A protein surface that mixes histidines, lysines and small polar residues with scattered hydrophobic side chains poses an awkward problem. A binder has to cover the greasy parts while offering partners to the polar groups it cuts off from water. That was the problem at this site on bacterial 6-carboxy-5,6,7,8-tetrahydropterin synthase.

The target sequence: MSWKLKVRDKFSAAHYLREYQGKCEKLHGHTFQVEVEIAVRELDQTGLGIDFIEIKKKLADVLPDHKLLNEVYDFNPSAENLAREIYHRLKESYPVTAVTVWESEDAAATYTED

The starting design, an 85-residue minibinder: GGSADFEALSDRFESIFDKLKDAAERSGDYEAYYRQGKQVLLNYFEANRNNMTREQRAAFFIYLEMLKYESGDDDDFYAYIYSNG

A model of the two together, with the target as the first chain:
């Protein structure tokens, strides 16, 4: 069996809110909550899988904090697309199994590949 | 240009908000931070609402949303800005 490690962070970014109330050219600021899930099959001699501080630093490095998302990405920066992008960025360093991006307190998108 | 406008305003707000956060951390008074941050954003908005470029608007709304999230507030100040911005 394996362990699942979870790390959360947030970032604040801007994007164009195209479809709100007809004339949707207003920029909108938003703070996104992000959770990454990483599978670990073995622990080291101290009983740790992967250092949470290292995971959090890498997550912060890939998050588009204080950016205009429409200029950073070629895709529409929806929660679904952000989750997929962050997943692939982190998969390069860790055995990521899921990335969740919270669009609001009550709604999130989770990207997996299984 | 556009990218320079975003960076210039972002750097200005970063400097201001870092100082406000540092003061709140030293004093323990985060309500003062939220109040002072709102005042900074309101003053900028009132002075520039008709003259912001798209990139300046992006930087402005990033800091507005950041403050809203950190404070846990969704009061009339934010409603006013979003309705008029």
């Amino acid at each position: 069996m394996s362990w699942k490690l979870k790390v959360r962070d947030k970032f604040s970014a801007a994007h164009y809110l195209r479809e709100y109330q007809g004339k949707c050219e207003k920029l909108h600021g938003h703070t996104f909550q992000v959770e990454v899930e990483i599978a670990v099959r073995e622990l080291d001699q101290t009983g740790l899988g992967i250092d949470f501080i290292e995971i959090k630093k890498k997550l912060a490095d890939v998050l588009p904090d204080h950016k205009l998302l429409n200029e950073v990405y070629d895709f529409n920066p929806s929660a679904e697309n952000l989750a997929r992008e962050i997943y692939h960025r982190l998969k390069e360093s860790y055995p990521v199994t899921a990335v969740t991006v919270w669009e609001s307190e009550d709604a999130a998108a989770t990207y997996t590949e299984d | 240009g556009g990218s320079a406008d975003f960076e210039a305003l972002s750097d200005r707000f970063e400097s201001i908000f870092d100082k406000l956060k540092d003061a709140a951390e030293r004093s323990g008074d985060y309500e003062a931070y939220y109040r002072q941050g709102k005042q900074v954003l309101l003053n900028y908005f009132e002075a520039n609402r008709n003259n912001m470029t798209r990139e300046q608007r992006a930087a402005f709304f990033i800091y507005l949303e950041m403050l809203k999230y950190e404070s846990g507030d969704d009061d009339d100040f934010y409603a006013y800005i979003y309705s008029n911005g």

All structures and binding outcomes here were computed, and none was measured. Each design was made from the best one so far, the incumbent, and compared with it.

## Design 1: positions 54 and 65

The first design changed R to H at position 54 and E to H at position 65, both on the binder's third helix. R54 had packed against the target's Y16 and hydrogen-bonded to it, while E65 had rested on the target's G29 and H30.

Following these changes, the binder was predicted to bind more weakly, and the starting design stayed. No reliable placement on the target emerged, so contacts could not explain the loss.

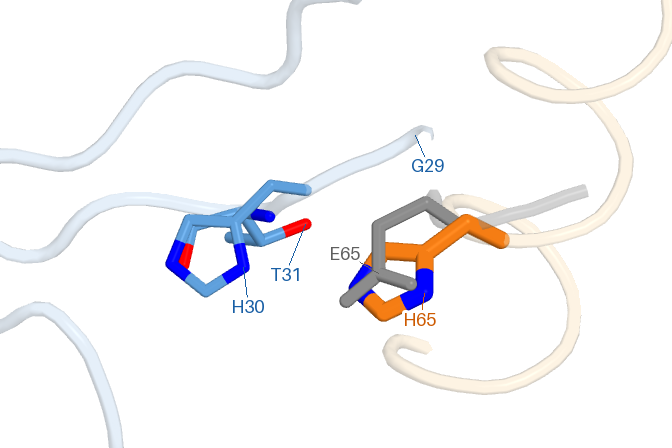
E to H at position 65 beside target G29, H30 and T31, with the old side chain in gray, the new one in orange and the target's residues in blue. Throughout, dashed lines are the polar contacts of just the one model drawn; only those that persist from model to model count as bonds in the text.

## Design 2: positions 55 and 61

Next came E to H at position 55 and F to L at position 61. E55 had sat near the target's E71, another negative charge, and F61 had only grazed the target's G29.

According to the structural model, the pair greatly increased binding, and this design became the incumbent. H55 packed against target E71 and hydrogen-bonded to it, while L61 settled onto target L27 and H28. Elsewhere, R57 reached target L27 and E65 gained a hydrogen bond to target T31, although R54 lost its bond to target Y16. Relief of charge repulsion and a better-fitting hydrophobic side chain were both plausible causes.

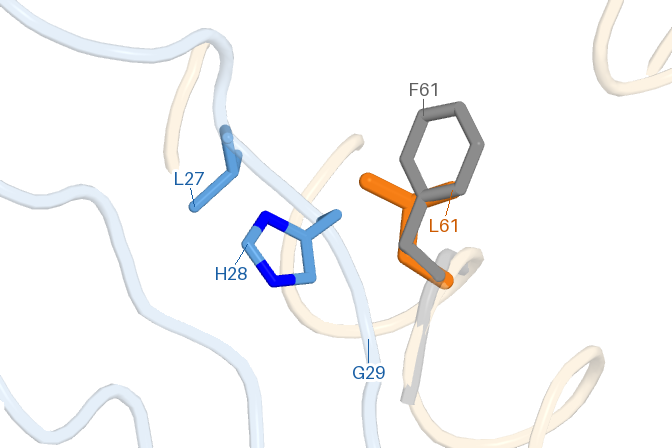
F to L at position 61, with target L27, H28 and G29.

## Design 3: positions 6 and 66

This design changed F to E at position 6, on the first helix, and M to R at position 66, on the third. F6 had leaned on the target's K67, and M66 had brushed the target's S12 and H66.

Taken as a whole, the variant was expected to bind less tightly than the incumbent. R66 packed against both target neighbours and hydrogen-bonded to H66, but E6 hardly reached target L68, and I62 lost contact with target K67. The lost packing may have outweighed the new bond.

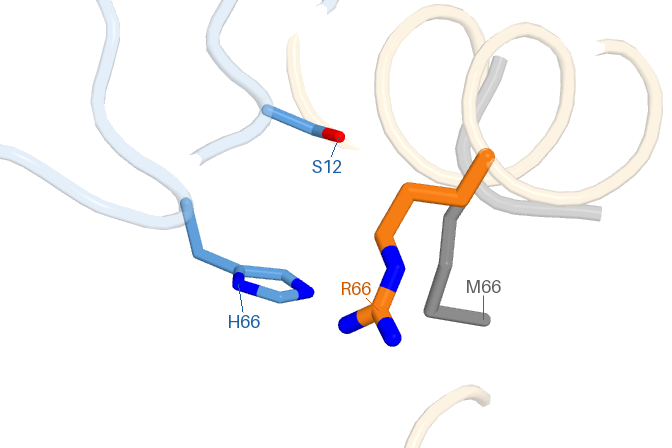
M to R at position 66, with target S12 and H66.

## Design 4: positions 61 and 65

Here the changes were L to Q at position 61 and E to Y at position 65. L61 had covered target L27 and H28. E65 had lain along target G29, H30 and T31, hydrogen-bonding to both the backbone and side chain of T31.

What happened to predicted binding was that it fell sharply. The model found no convincing pose, though a polar amide against leucine and a bulky ring replacing a hydrogen-bonded carboxylate were both reasonable suspects.

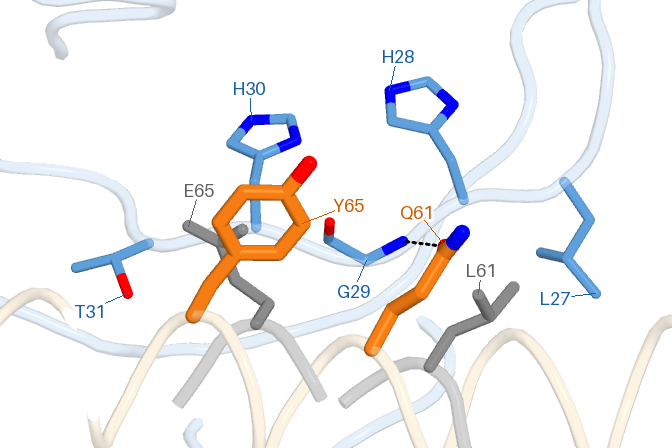
E to Y at position 65 and L to Q at position 61, with the target stretch from L27 to T31.

## Design 5: positions 66 and 85

This design changed M to A at position 66 and G to Q at position 85, the binder's last residue. M66 had made only glancing contact with target S12 and H66, and G85 had no lasting contact with the target.

The changes seemed to help in the prediction, and both were carried forward. A66 touched the same residues just as lightly, and Q85 found no steady partner, so the contacts did not explain the gain.

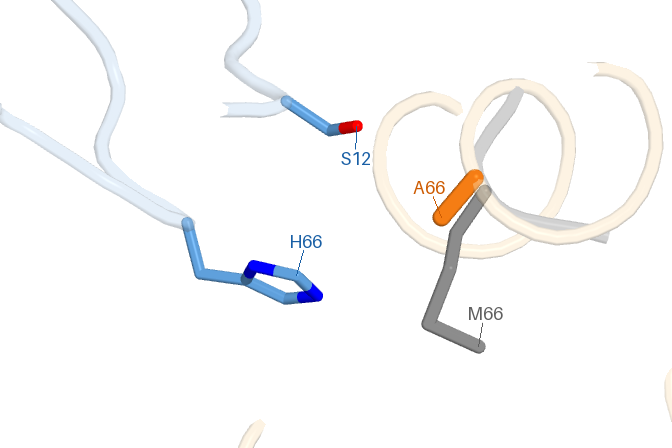
M to A at position 66, with target S12 and H66.

## Design 6: positions 63 and 69

Two third-helix tyrosines changed: Y to W at position 63 and Y to E at position 69. Y63 had rested on target H66. Y69 had packed against target K10 and T31 and hydrogen-bonded to target Q33.

Under these changes, the modelled interface became much weaker. W63 still met target H66, while E69 touched target T31 and formed a salt bridge with target K10. An exposed charge pair competes with water, so it may have been poor compensation for the ring and its hydrogen bond.

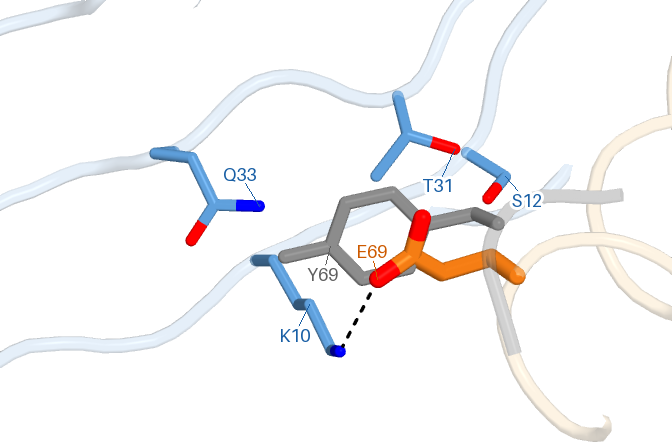
Y to E at position 69, with target K10, S12, T31 and Q33.

## Design 7: positions 62 and 69

The next pair was I to W at position 62 and Y to L at position 69. I62 had nestled among target A13, A14, H66 and K67, and Y69 had spanned target K10, T31 and Q33.

Following these changes, the binder was predicted to bind far more weakly. With no trustworthy pose, the cause remained a guess: tryptophan may have been too large for its slot, and leucine had no hydroxyl to offer target Q33.

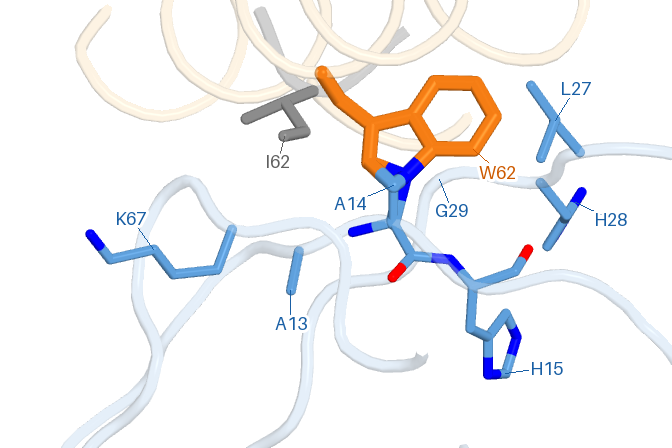
I to W at position 62, with target residues including A13, A14 and K67.

## Design 8: histidines at 63 and 65

This design changed Y to H at position 63 and E to H at position 65. Y63 had contacted target H66, and E65 had been hydrogen-bonded to target T31.

According to the model, binding decreased steeply. H63 stayed on target H66. H65 bonded to the backbone of target G29, but held target T31 only through its own backbone. Histidine probably could not reproduce the carboxylate's hydrogen bonding, though the smaller ring at 63 may also have cost something.

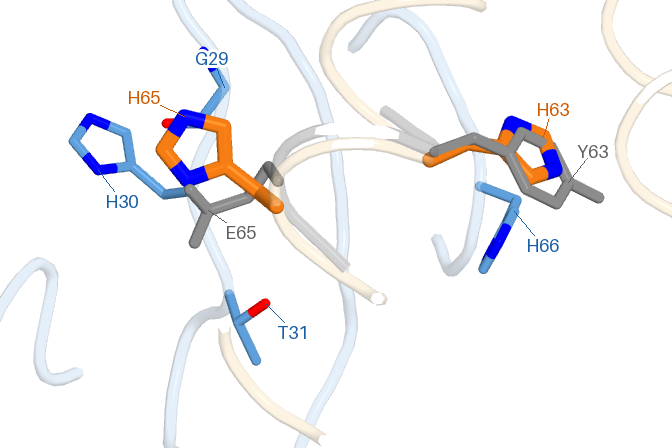
E to H at position 65 and Y to H at position 63, with target G29, H30, T31 and H66.

## Design 9: asparagine at 63, leucine at 65

The same sites took Y to N at position 63 and E to L at position 65, replacing the ring on target H66 and the carboxylate on target T31.

This variant looked likely to bind less tightly than the incumbent, by the model's estimate. N63 scarcely reached target H66, and L65 kept target G29 and H30 but lost T31. R54 gained a salt bridge to target E25, while R57 and L61 gave up some packing. The gains apparently fell short of the losses.

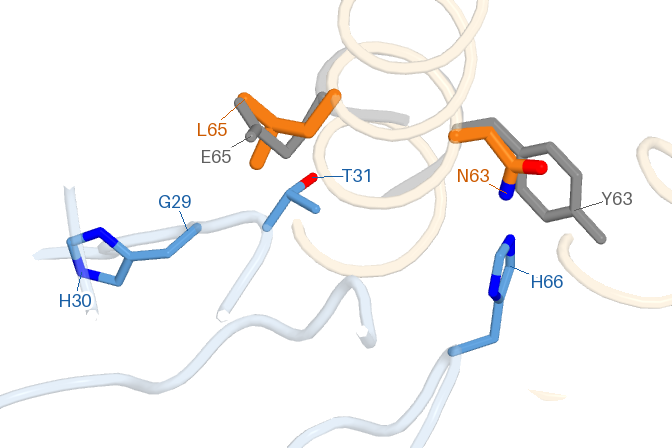
E to L at position 65 and Y to N at position 63, with target G29, H30, T31 and H66.

## Design 10: positions 54 and 57

Here the changes were R to Q at position 54 and R to K at position 57. The arginines had lain against target Y16 and L27, respectively.

What predicted binding did was stay about where it was, and the incumbent was kept. K57 still packed against target L27, while Q54 left target Y16 and only skimmed L27. Neither arginine seemed essential.

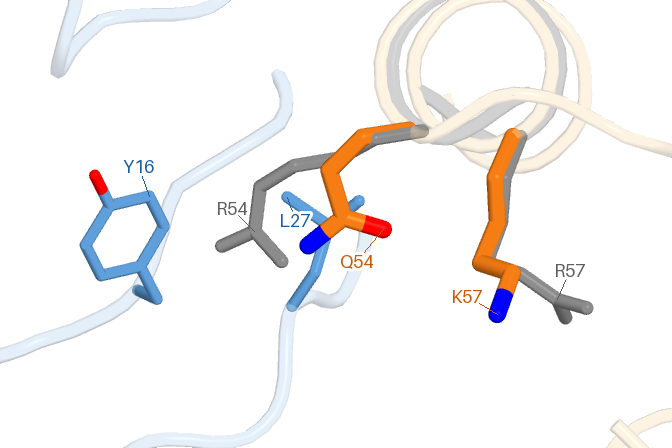
R to Q at position 54 and R to K at position 57, with target Y16 and L27.

## Design 11: positions 6 and 69

This design changed F to M at position 6 and Y to N at position 69. F6 had touched target K67, and Y69 had engaged target K10, T31 and Q33.

The changes seemed to hurt predicted binding badly. M6 packed against target K67 and L68, but N69 reached only target T31, and E65 lost its hold on that threonine. Positions 65 and 69 lay a helical turn apart, so the tyrosine may have helped keep its neighbour in place.

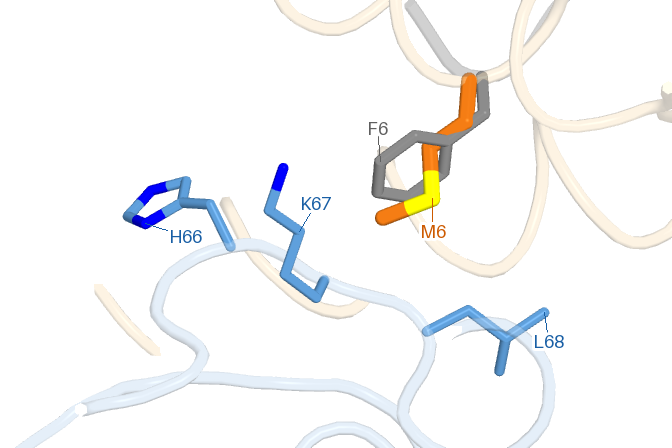
F to M at position 6, with target H66, K67 and L68.

## Design 12: positions 6 and 62

Next were F to I at position 6 and I to V at position 62. Both old residues had touched target K67, with I62 also against target A13, A14 and H66.

Under these changes, the computed interface became weaker. I6 just brushed target L68, and V62 picked up target S12 but lost K67. R54 also slipped off target Y16. The smaller side chains probably lacked the reach to cover the lysine.

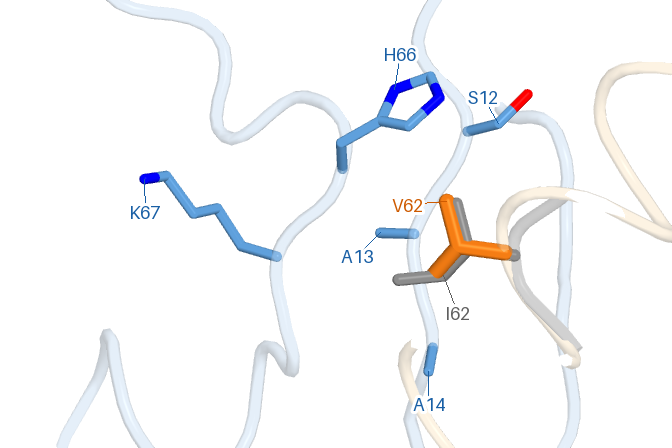
I to V at position 62, with target S12, A13, A14, H66 and K67.

## Design 13: positions 62 and 66

This design changed I to M at position 62 and A to I at position 66. I62 had sat among target A13, A14, H66 and K67, while A66 had lightly touched target S12 and H66.

Following these changes, the binder was predicted to bind about as strongly as before, and neither was kept. M62 met target S12, A13 and H66, I66 packed against target S12 and H66, and Y63 gained a hydrogen bond to that histidine. These additions may have balanced the packing lost on target A14 and K67.

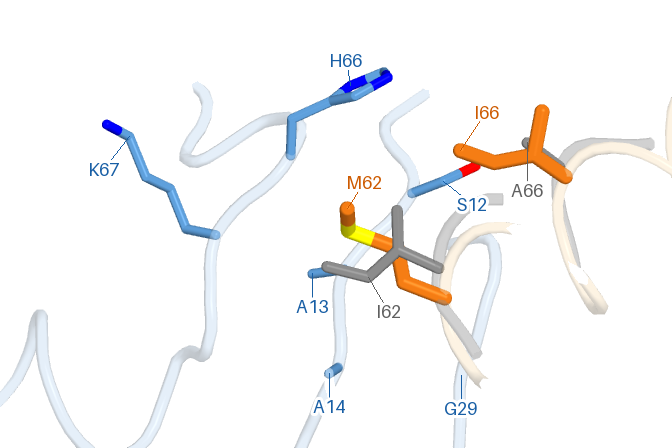
I to M at position 62 and A to I at position 66, with target residues including S12, A13, A14 and H66.

## Design 14: aromatics at 63 and 69

Here the changes were Y to W at position 63 and Y to F at position 69. Y63 had lain on target H66, and Y69 had combined packing on target K10 and T31 with a hydrogen bond to target Q33.

According to the structural model, binding decreased. Both new rings kept the same neighbours, but F69 could not make the hydrogen bond. The loss was smaller than in design 6, which differed only in having glutamate at 69, suggesting that the ring itself was valuable. The remaining deficit could have come from the missing hydroxyl or from W63.

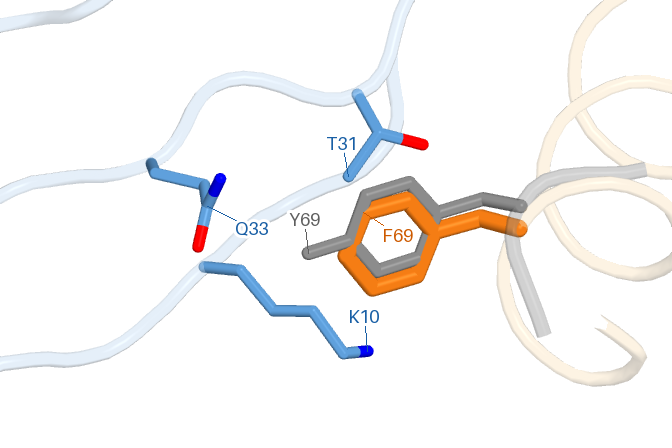
Y to F at position 69, with target K10, T31 and Q33.

## Design 15: positions 61 and 69

This design changed L to Y at position 61 and Y to R at position 69. L61 had rested on target L27 and H28, and Y69 had bridged target K10, T31 and Q33.

Taken as a whole, the variant was expected to bind far less tightly than the incumbent. R69 stayed on target K10, hydrogen-bonded to target S12 and formed a salt bridge with target D65. However, Y61 made no stable contact, and R54, H55 and R57 all lost packing. The helix seemed to have shifted, at the expense of contacts near its start.

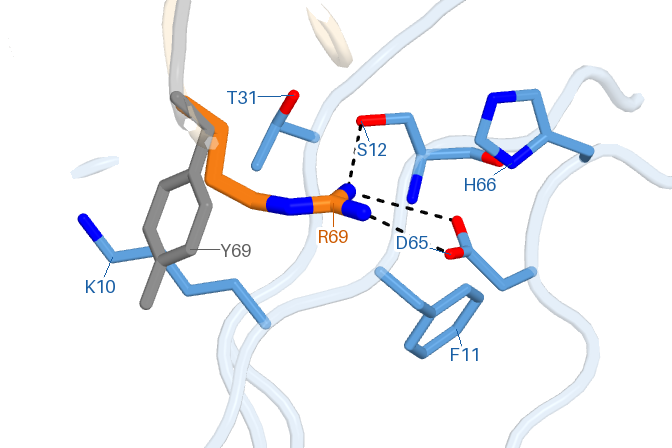
Y to R at position 69, with the old binder laid onto the new pose and target residues including K10, S12, T31 and D65.

## Design 16: positions 6 and 57

The next changes were F to K at position 6 and R to I at position 57. F6 had packed against target K67, and R57 against target L27.

What happened to modelled binding was that it went down. I57 kept the contact with target L27, whereas K6 only grazed target H66 and L68. Loss of hydrophobic packing at position 6 was the likelier cause, in line with the glutamate and isoleucine variants there.

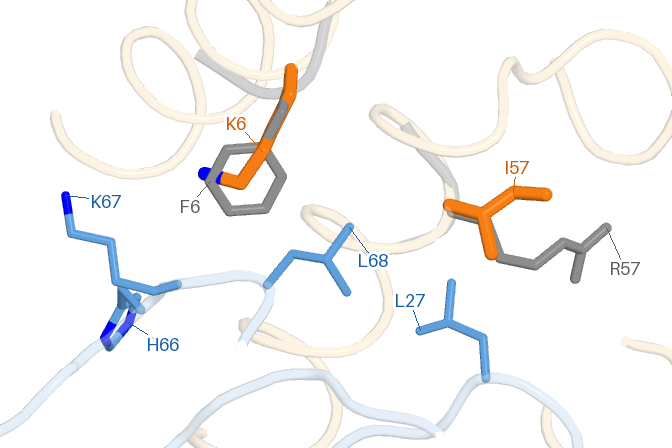
F to K at position 6 and R to I at position 57, with target L27, H66, K67 and L68.

## Design 17: aromatics at 54 and 57

This design changed R to F at position 54 and R to Y at position 57. R54 had leaned on target Y16, and R57 on target L27.

The changes seemed to help predicted binding, and both were kept. F54 packed against target Y16 and L27 together, while Y57 touched that leucine only lightly. A flat, nonpolar ring probably suited this hydrophobic patch better than arginine, although neither change was tested alone.

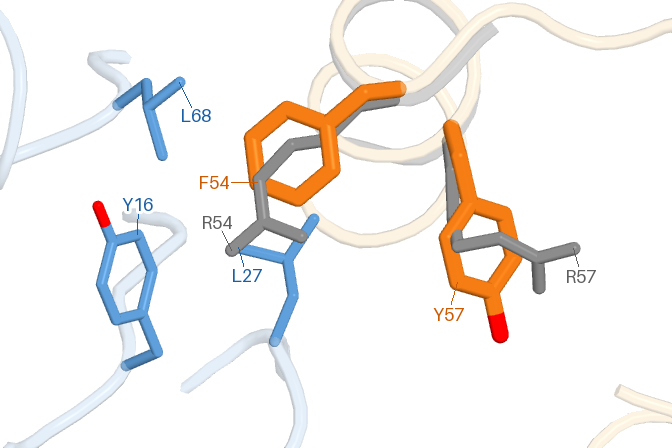
R to F at position 54 and R to Y at position 57, with target Y16, L27 and L68.

## What this target wanted

Design 17 was the best overall, with a confidently modelled interface and far better predicted binding than the start. It carried H55 and L61 from design 2, A66 and Q85 from design 5, and its own F54 and Y57.

Its sequence: GGSADFEALSDRFESIFDKLKDAAERSGDYEAYYRQGKQVLLNYFEANRNNMTFHQYAAFLIYLEALKYESGDDDDFYAYIYSNQ

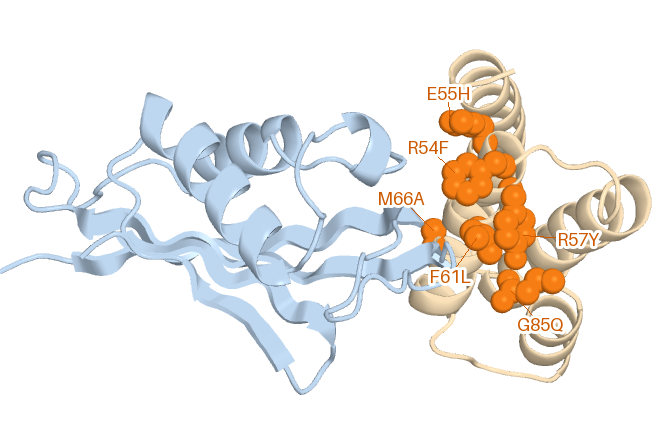
The whole final complex, with the target in pale blue, the binder in pale orange and side chains that differ from the start as orange spheres.

The predictions favored an interface carried by the binder's third helix, with hydrophobic side chains of the right size. F54 covered target Y16 and L27, A58 met target L68, L61 lay on target L27 and H28, and Y63 rested on target H66. I62 fitted among target A13, A14, H66 and K67, and methionine was tolerated there alongside I66. From the first helix, F6 covered target K67 and L68.

For the polar groups, the predictions favored specific partners: histidine at 55 for target E71, glutamate at 65 for target T31, and tyrosine at 69, with its ring on target K10 and T31 and its hydroxyl at target Q33. Binder positions 57 and 66 appeared more forgiving.

Because the changes came in pairs, the things to avoid were inferences too: an acid facing target E71, large aromatics at 61 or 62, charged residues at 6, and replacements for E65 or Y69. Every design that gained a salt bridge while giving up one of those two residues was predicted to bind more weakly.